Learning what a small binder needs, one substitution at a time

The target is [ribosomal protein bS18]-alanine N-acetyltransferase from Enterococcus, and its sequence is: MIKDKNNFTTDILSEILFQIADVSYPNGSPWSKVQWETDLELPHSFYFIDEQADKVVGFLACHLVVDEIEIMQVAVHPAQQKQGIAQQLLEQLASFAREKAAASIFLEVRESNQAAKKAYQKSGFEAIGVRKKYYHAPVEDAIIMLKKVR
The binder is a minibinder of 75 residues, and its starting sequence is: MNLEHKLQVLRILMRKLFLAEDEEEKQYYRDIIREYLAEVLGLSEEDIEKIEPYFNGGVPYFDNEIEDFLREKAQ

Here is the predicted structure of the unmutated complex.
Amino acid sequence: MIKDKNNFTTDILSEILFQIADVSYPNGSPWSKVQWETDLELPHSFYFIDEQADKVVGFLACHLVVDEIEIMQVAVHPAQQKQGIAQQLLEQLASFAREKAAASIFLEVRESNQAAKKAYQKSGFEAIGVRKKYYHAPVEDAIIMLKKVR
Amino acid sequence: MNLEHKLQVLRILMRKLFLAEDEEEKQYYRDIIREYLAEVLGLSEEDIEKIEPYFNGGVPYFDNEIEDFLREKAQ
């Protein structure tokens, strides 16, 4: 079941998101628990939270600013990967983007992350640029990808 | 609106410039970006001139040097 951030208290949700991100990314959560709390409180942040059997198994965090959506984080718990959860979250985001009349969706992804790039390309994203040395530990370029929504 | 949100809006304007299909639309966004740099981010005309070459053709992103410059100069 896909829920939004208002189905949870910020204190509880920030901890859940931190824990999933921490085990899902090679270098741990990119944000501290406090940074998760700060983002959850932003009026322009939106969350798609997949809860199964009373456990959060994955999420997509984004910002809607003006008429553009930026994907901030997409994470699926390692135990639940390869079950199409990320694809379902991206489909929910696409429906949200159409409902909000967003013009486009964009994201940044590690150059080496071929699986994510392929998944985004399948969802209609195109590579439009490279941000040199954007990521750290290890240092790596980011590929900037954009999907027009109209 | 804090600095991070202001920079997020600037990045959107830069992407709109990048995606613009004709020169009239491109010039429209160049003018808006210049005004935004001056009025919202508080950059001087001298500082705006230093970074104008980086966004005249429309790039969909900041490189790290431009981001550092903006964070240093923004009021």
Every structure and every outcome below is a model's computed opinion of the interface; nothing here was measured in a laboratory.

Does the starting design lose affinity for the target when it takes p.Arg15Asn, p.Phe18Leu and p.Asn64Leu together? Arg15, on the binder's first helix, forms a salt bridge with the target's Glu68 and also rests against Phe106. Phe18, further along that helix, covers the target's Ile128, while Asn64 only grazes Arg131 and Lys133. Yes, affinity is predicted to be lost, so the starting design remains the best design so far. The model finds no clear placement for the three new side chains. A likely reason is that asparagine has no charge to offer Glu68, though the three changes cannot be separated.

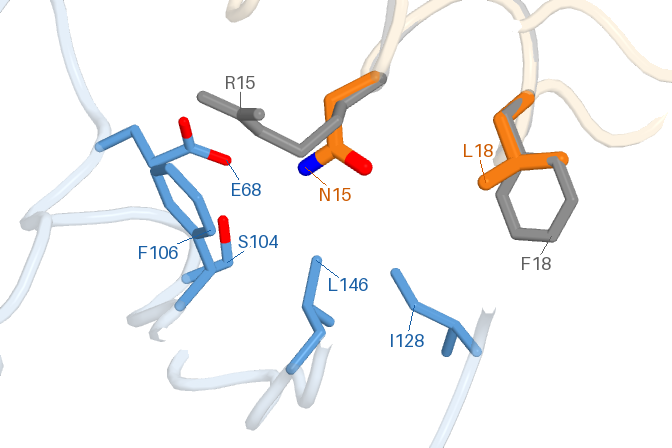
Close-up of p.Arg15Asn and p.Phe18Leu laid onto the earlier design's pose, with the old side chains gray, the new ones orange, and the target's Glu68, Ser104, Phe106, Ile128 and Leu146 blue. Here and below, any dashes link polar atoms that lie close in one sampled model; the text goes by what most predictions agree on, which may be fewer bonds.

What do p.Ile12Lys and p.Arg15Ile do to binding? Ile12 sits about one helical turn before Arg15 and nestles against the target's Val65, Val66 and Glu68. Arg15 again starts out paired with Glu68 and touching Phe106. Together the substitutions are predicted to weaken binding, and the best design so far is unchanged. Neither new side chain settles into a reliable position. Perhaps the pair puts each kind of chemistry in the wrong place: a charge where the valines offer a greasy surface, and a greasy side chain where Glu68 offers a charge.

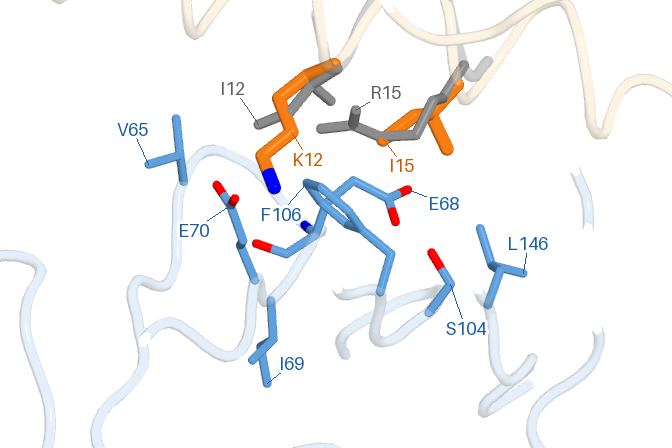
Close-up of p.Ile12Lys and p.Arg15Ile, with the target's Val65, Glu68, Ile69, Glu70, Ser104, Phe106 and Leu146.

Would a design with p.Gln8Glu, p.Val9Ala and p.Tyr61Trp be expected to bind the target less well than the best design so far? Gln8, on the first helix, hydrogen-bonds to the target's His63 and lies against Val65. Its neighbor Val9 makes slight contact with Val65, and Tyr61, in a loop, covers Ile144. Yes, weaker binding is predicted, and none of the three is kept. The modelled contacts of the new residues are too uncertain to read. One plausible problem is that Glu8 brings a negative charge near the target's Glu70, which is also negative.

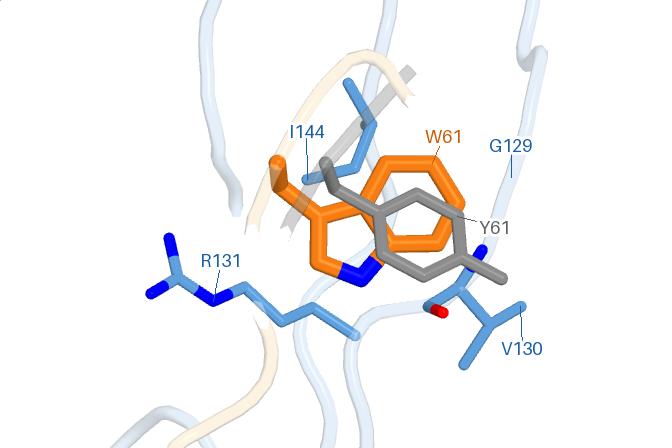
Close-up of p.Tyr61Trp, with the target's Gly129, Val130, Arg131 and Ile144.

Does the design with p.Ile12Lys and p.Phe18Trp lose affinity for the target? Here lysine is tried again at position 12, where isoleucine touches Val65, Val66 and Glu68, and a larger aromatic side chain replaces the phenylalanine that covers Ile128. Yes, the prediction is a loss of affinity, and the best design so far stands. Again the model cannot place the new side chains with confidence. Lysine could in principle attract Glu68, but it probably gives up greasy contact with the two valines. How much the tryptophan contributes is unknown.

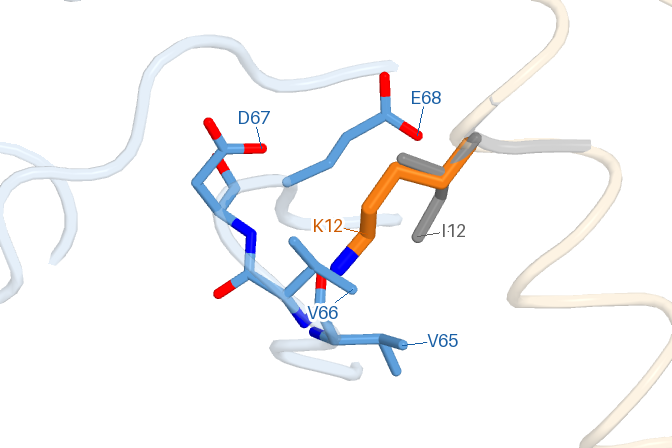
Close-up of p.Ile12Lys laid onto the earlier design's pose, with the target's Val65, Val66, Asp67 and Glu68.

What do p.Arg15Gln and p.Glu67Arg do to binding? Arg15 holds the salt bridge with the target's Glu68 and the contact with Phe106. Glu67, on the binder's last helix, comes only marginally close to the target's Arg131. The predicted effect is weaker binding, so neither substitution is carried forward. No dependable contacts emerge for Gln15 or Arg67. Both changes seem to move charge in an unhelpful direction: glutamine is neutral beside Glu68, and the new arginine is positive near a positive Arg131.

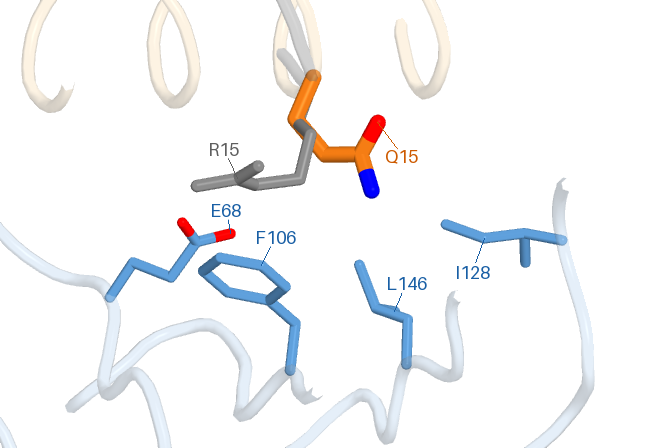
Close-up of p.Arg15Gln laid onto the earlier design's pose, with the target's Glu68, Phe106, Ile128 and Leu146.

Would a design with p.Arg15Tyr and p.Tyr61Met be expected to bind less well than the best design so far? Arg15 pairs with the target's Glu68 and touches Phe106, and an aromatic ring now takes its place. At position 61, the tyrosine that lies on Ile144 gives way to a flexible, greasy methionine. Yes, weaker binding is predicted, and the best design so far does not change. The new side chains have no well-defined placement. A tyrosine at 15 lacks the positive charge that Glu68 appears to call for, which may outweigh any gain from its ring.

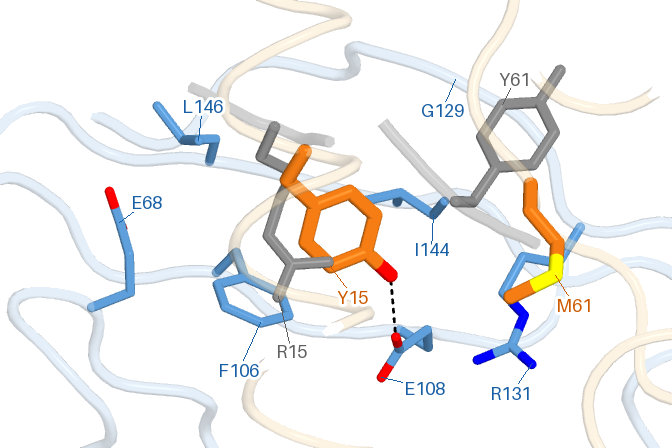
Close-up of p.Arg15Tyr and p.Tyr61Met, with the target's Glu68, Phe106, Glu108, Gly129, Arg131, Ile144 and Leu146.

Does the design with p.Ile12Asn and p.Phe18Met lose affinity for the target? Ile12 is the greasy residue against Val65, Val66 and Glu68, and Phe18 is the one covering Ile128. Asparagine is smaller and polar; methionine stays greasy but loses the ring. Yes, affinity is predicted to fall, and both substitutions are dropped. The model leaves the new contacts unresolved. A polar side chain facing two valines is a reasonable suspect, although methionine at 18 could share the blame.

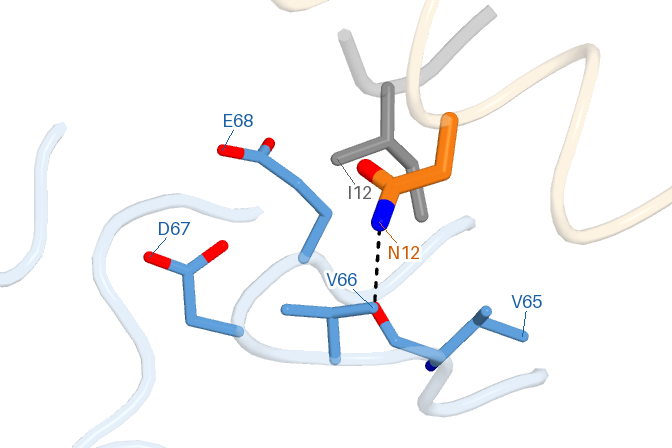
Close-up of p.Ile12Asn, with the target's Val65, Val66, Asp67 and Glu68.

What do p.Gln8Lys, p.Arg15His and p.Leu19Thr do to binding? Gln8 hydrogen-bonds to the target's His63 and touches Val65, Arg15 pairs with Glu68 and meets Phe106, and Leu19, near the end of the first helix, lies on Leu146. The combination is predicted to weaken binding, leaving the best design so far in place. None of the three new residues has a trustworthy set of contacts. Threonine is smaller and more polar than leucine, so it probably covers Leu146 less well, but this design cannot say which substitution matters most.

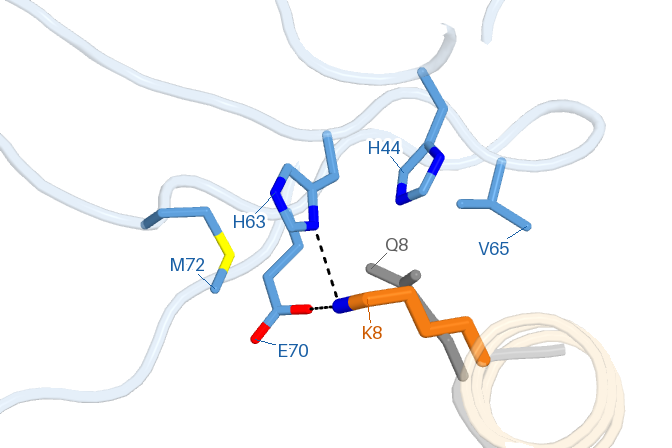
Close-up of p.Gln8Lys, with the target's His44, His63, Val65, Glu70 and Met72.

Would a design with p.Gln8Glu and p.Phe18Tyr be expected to bind less well than the best design so far? Glutamate replaces the glutamine that reaches His63 and Val65, and tyrosine adds a hydroxyl group to the ring over Ile128. Yes, the model predicts weaker binding, and neither substitution is kept. It offers no firm contacts for either new residue. As before, a negative side chain at position 8 may be repelled by the nearby Glu70.

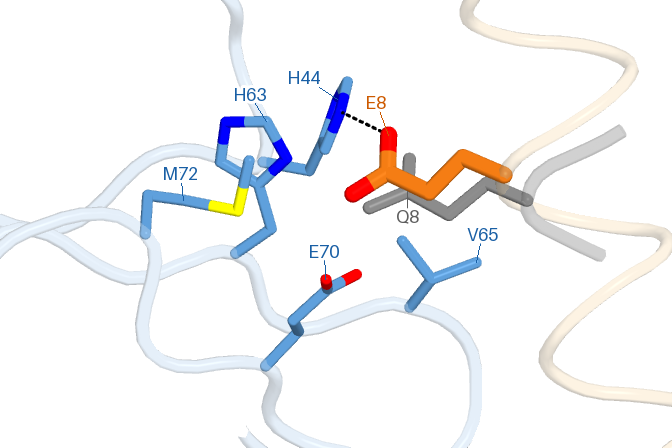
Close-up of p.Gln8Glu, with the target's His44, His63, Val65, Glu70 and Met72.

Does the design with p.His5Tyr and p.Phe62Leu lose affinity for the target? His5, near the start of the first helix, lies against the target's His44 and Val65. Phe62, in the loop, hydrogen-bonds to Arg131 through its backbone. No, it is predicted to gain affinity, and with both substitutions it becomes the best design so far. Tyr5 keeps the contacts with His44 and Val65, Leu62 keeps its backbone hydrogen bond, and the side chain of Asn64 now hydrogen-bonds to the backbone of the target's Lys133. With so little changed, the contacts explain the gain only in part; tyrosine's larger ring may cover Val65 better.

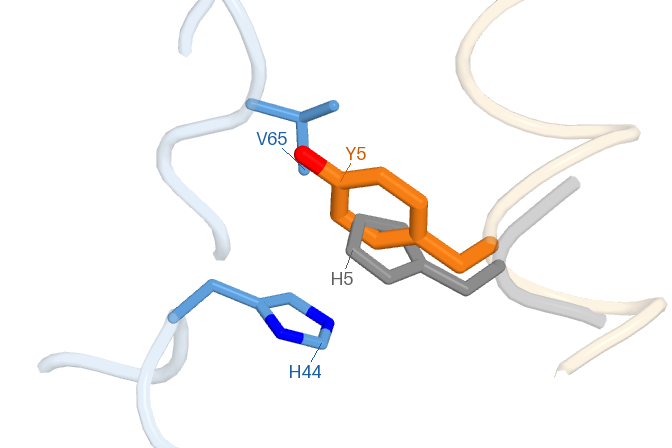
Close-up of p.His5Tyr, with the target's His44 and Val65.

What do p.Gln8Lys and p.Gly58Ala do to binding when added to this design? Gln8 now hydrogen-bonds to both His63 and Glu70 of the target and lies on Val65. Gly58, in the loop, has no steady contact with the target. The pair is predicted to strengthen binding, and both are carried forward. Lys8 keeps its hydrogen bond to His63 and its contact with Val65, and forms a salt bridge with Glu70. Pro60 gains contact with Ile144, while Asn64 loses its bond to Lys133. The opposite charges of Lys8 and Glu70 are the likeliest help, though Ala58 came along too.

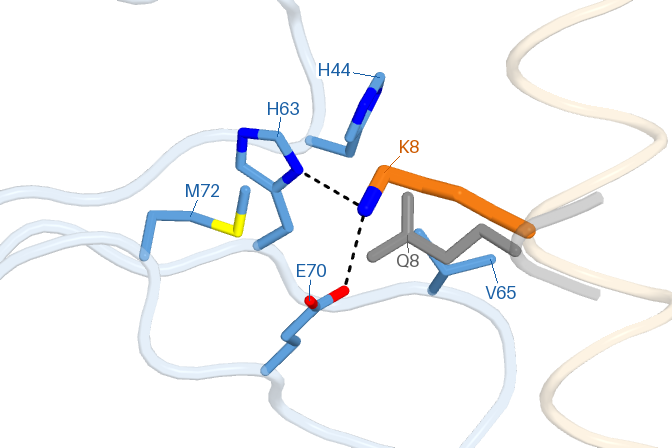
Close-up of p.Gln8Lys, with the target's His44, His63, Val65, Glu70 and Met72.

Would a design with p.Arg15His and p.Tyr61Glu be expected to bind less well than the best design so far? Arg15 still pairs with Glu68 and touches Phe106, and Tyr61 now lies on both Arg131 and Ile144. Yes, weaker binding is predicted, so Arg15 and Tyr61 stay. This time the new contacts are visible. His15 still touches Glu68 and Phe106 but has a hydrogen bond in place of the salt bridge. Glu61 pairs with Arg131, yet sits close to the target's Glu108. The binder's Arg11 gains salt bridges with Glu70 and Glu108, and Pro60 loses Ile144. Like charges at Glu61 and Glu108 may cost more than the new pairs return.

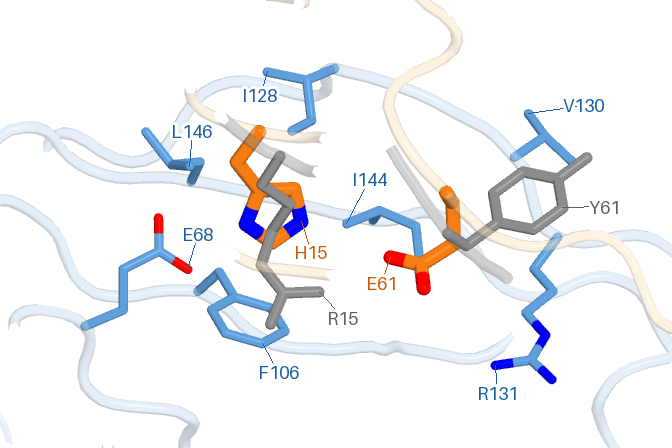
Close-up of p.Arg15His and p.Tyr61Glu, with the target's Glu68, Phe106, Ile128, Val130, Arg131, Ile144 and Leu146.

Does the design with p.Lys8Ser, p.Lys16Asn and p.Tyr61Glu lose affinity for the target? Lys8 reaches His63, Val65 and Glu70, Lys16 forms a salt bridge with Asp67, and Tyr61 covers Arg131 and Ile144. Yes, and the predicted loss is large; the best design so far is kept as it was. The model no longer gives a clear picture of these three residues. The design removes two positive charges that face the target's acidic Glu70 and Asp67, which could account for much of the drop.

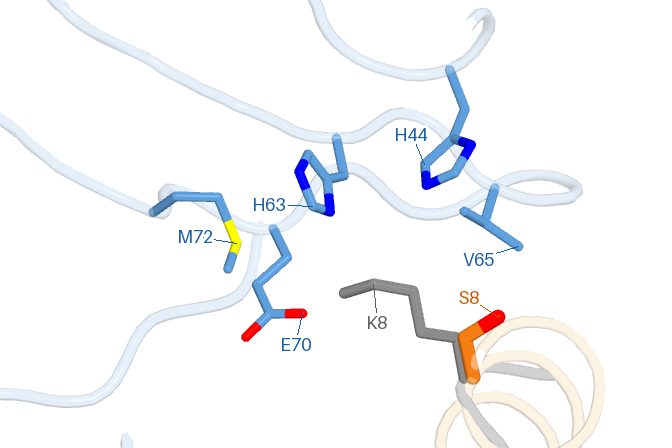
Close-up of p.Lys8Ser laid onto the earlier design's pose, with the target's His44, His63, Val65, Glu70 and Met72.

What do p.Ile12Val, p.Glu45Lys and p.Lys73Arg do to binding? Ile12 touches Val65, Val66 and Glu68. Glu45, on the third helix, and Lys73, on the last, have no steady contact with the target. Binding is predicted to strengthen, and all three substitutions join the best design so far. Val12 stays against Val65 and Glu68 but no longer reaches Val66, and the other two remain clear of the target. The contacts therefore do not explain the improvement. They show only that a slightly smaller greasy side chain is tolerated at 12.

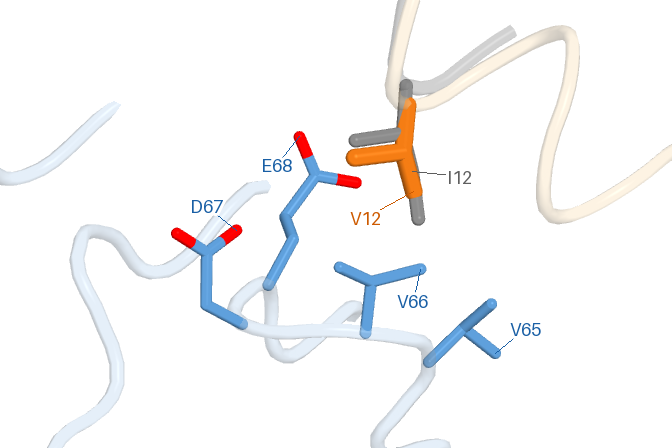
Close-up of p.Ile12Val, with the target's Val65, Val66, Asp67 and Glu68.

Would a design with p.Ala38Ser, p.Val40Asp and p.Ser44Lys be expected to bind less well than the best design so far? The first two positions are on the second helix and the third is in a loop after it; none has a steady contact with the target. No, comparable binding is predicted, and the substitutions are not adopted. The new residues stay out of contact as well, which probably explains why even two new charges make little difference.

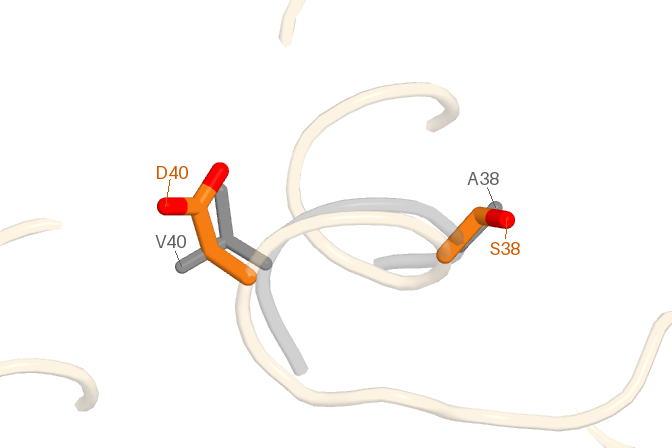
Close-up of p.Ala38Ser and p.Val40Asp, where no target residue is close enough to be drawn.

Does the design with p.Lys8Gln, p.Lys16Glu and p.Asp63Asn lose affinity for the target? Lys8 pairs with Glu70 and also meets His63 and Val65, Lys16 pairs with Asp67, and Asp63, in the loop, has only a faint contact with Arg131. Yes, a large loss is predicted, and the best design so far is retained. No clear arrangement of the new side chains appears. Glu16 would set a negative charge opposite Asp67 while Gln8 gives up the charge facing Glu70, so lost attraction and new repulsion are likely contributors.

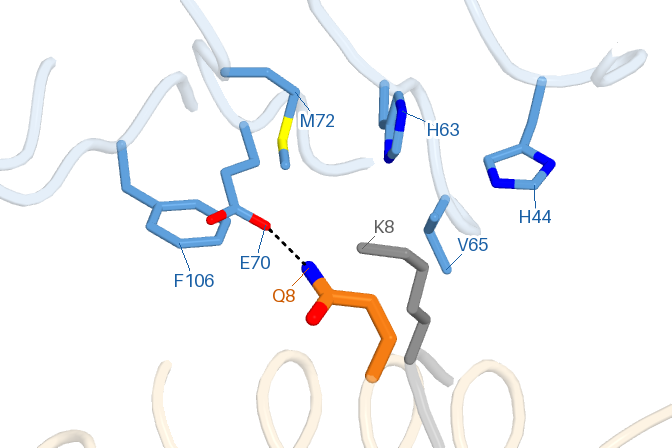
Close-up of p.Lys8Gln, with the target's His44, His63, Val65, Glu70, Met72 and Phe106.

What do p.Leu37Met and p.Ile66Thr do to binding? Leu37 is on the second helix and Ile66 on the last, and neither has a steady contact with the target. Nothing notable is predicted; binding holds steady, and the best design so far keeps Leu37 and Ile66. Met37 and Thr66 make no steady contact either, which fits the small effect.

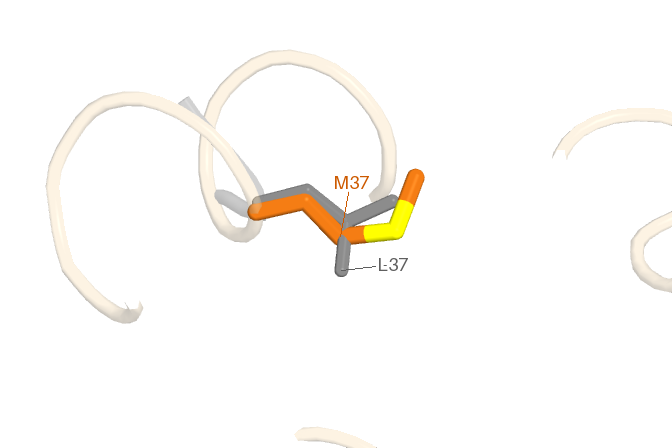
Close-up of p.Leu37Met, where no target residue is close enough to be drawn.

The overall best is therefore the design carrying p.His5Tyr, p.Gln8Lys, p.Ile12Val, p.Glu45Lys, p.Gly58Ala, p.Phe62Leu and p.Lys73Arg, predicted to bind far better than the start. Its sequence is: MNLEYKLKVLRVLMRKLFLAEDEEEKQYYRDIIREYLAEVLGLSKEDIEKIEPYFNGAVPYLDNEIEDFLRERAQ

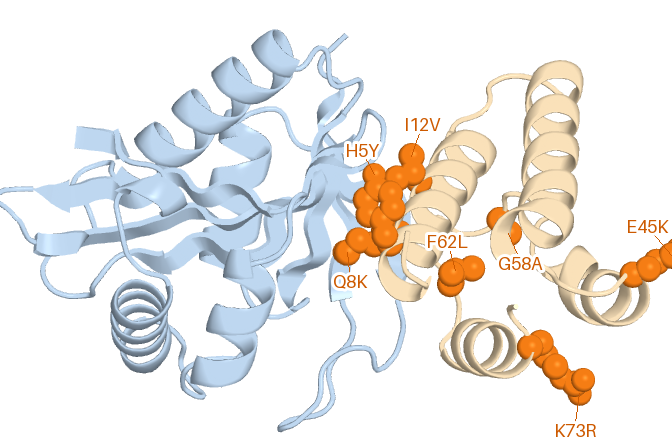
The whole final complex, with the target pale blue, the binder pale orange, and the side chains that differ from the start shown as orange spheres.

What does this target want from a binder? The predictions favor a first helix that combines greasy and positive side chains. Position 5 suits an aromatic residue against His44 and Val65. Position 8 suits lysine, which can pair with Glu70; designs with glutamate, serine or a return to glutamine there were all predicted to be weaker, though always alongside other changes. Position 12 favors a greasy side chain such as valine or isoleucine, since both designs with lysine and the one with asparagine were predicted to be weaker, again in mixed company.

Position 15 favors arginine, facing Glu68 and Phe106: asparagine, isoleucine, glutamine, tyrosine and histidine all appeared in designs with weaker predicted binding, and none carries arginine's full charge. Lysine at 16 suits Asp67. Phenylalanine at 18, over Ile128, was never bettered by leucine, tryptophan, methionine or tyrosine, but the contacts do not show why. Leucine at 19 suits Leu146, on the evidence of a single mixed design.

In the loop, Pro60 and Tyr61 cover Ile128, Ile144 and Arg131, and position 62 offers its backbone to Arg131, so leucine serves there. What to avoid, as far as these predictions go, is negative charge facing Glu68, Glu70, Asp67 or Glu108, and polar side chains against the valines. Positions far from the target appear more forgiving, and the contacts offer little guidance on how to choose among residues there.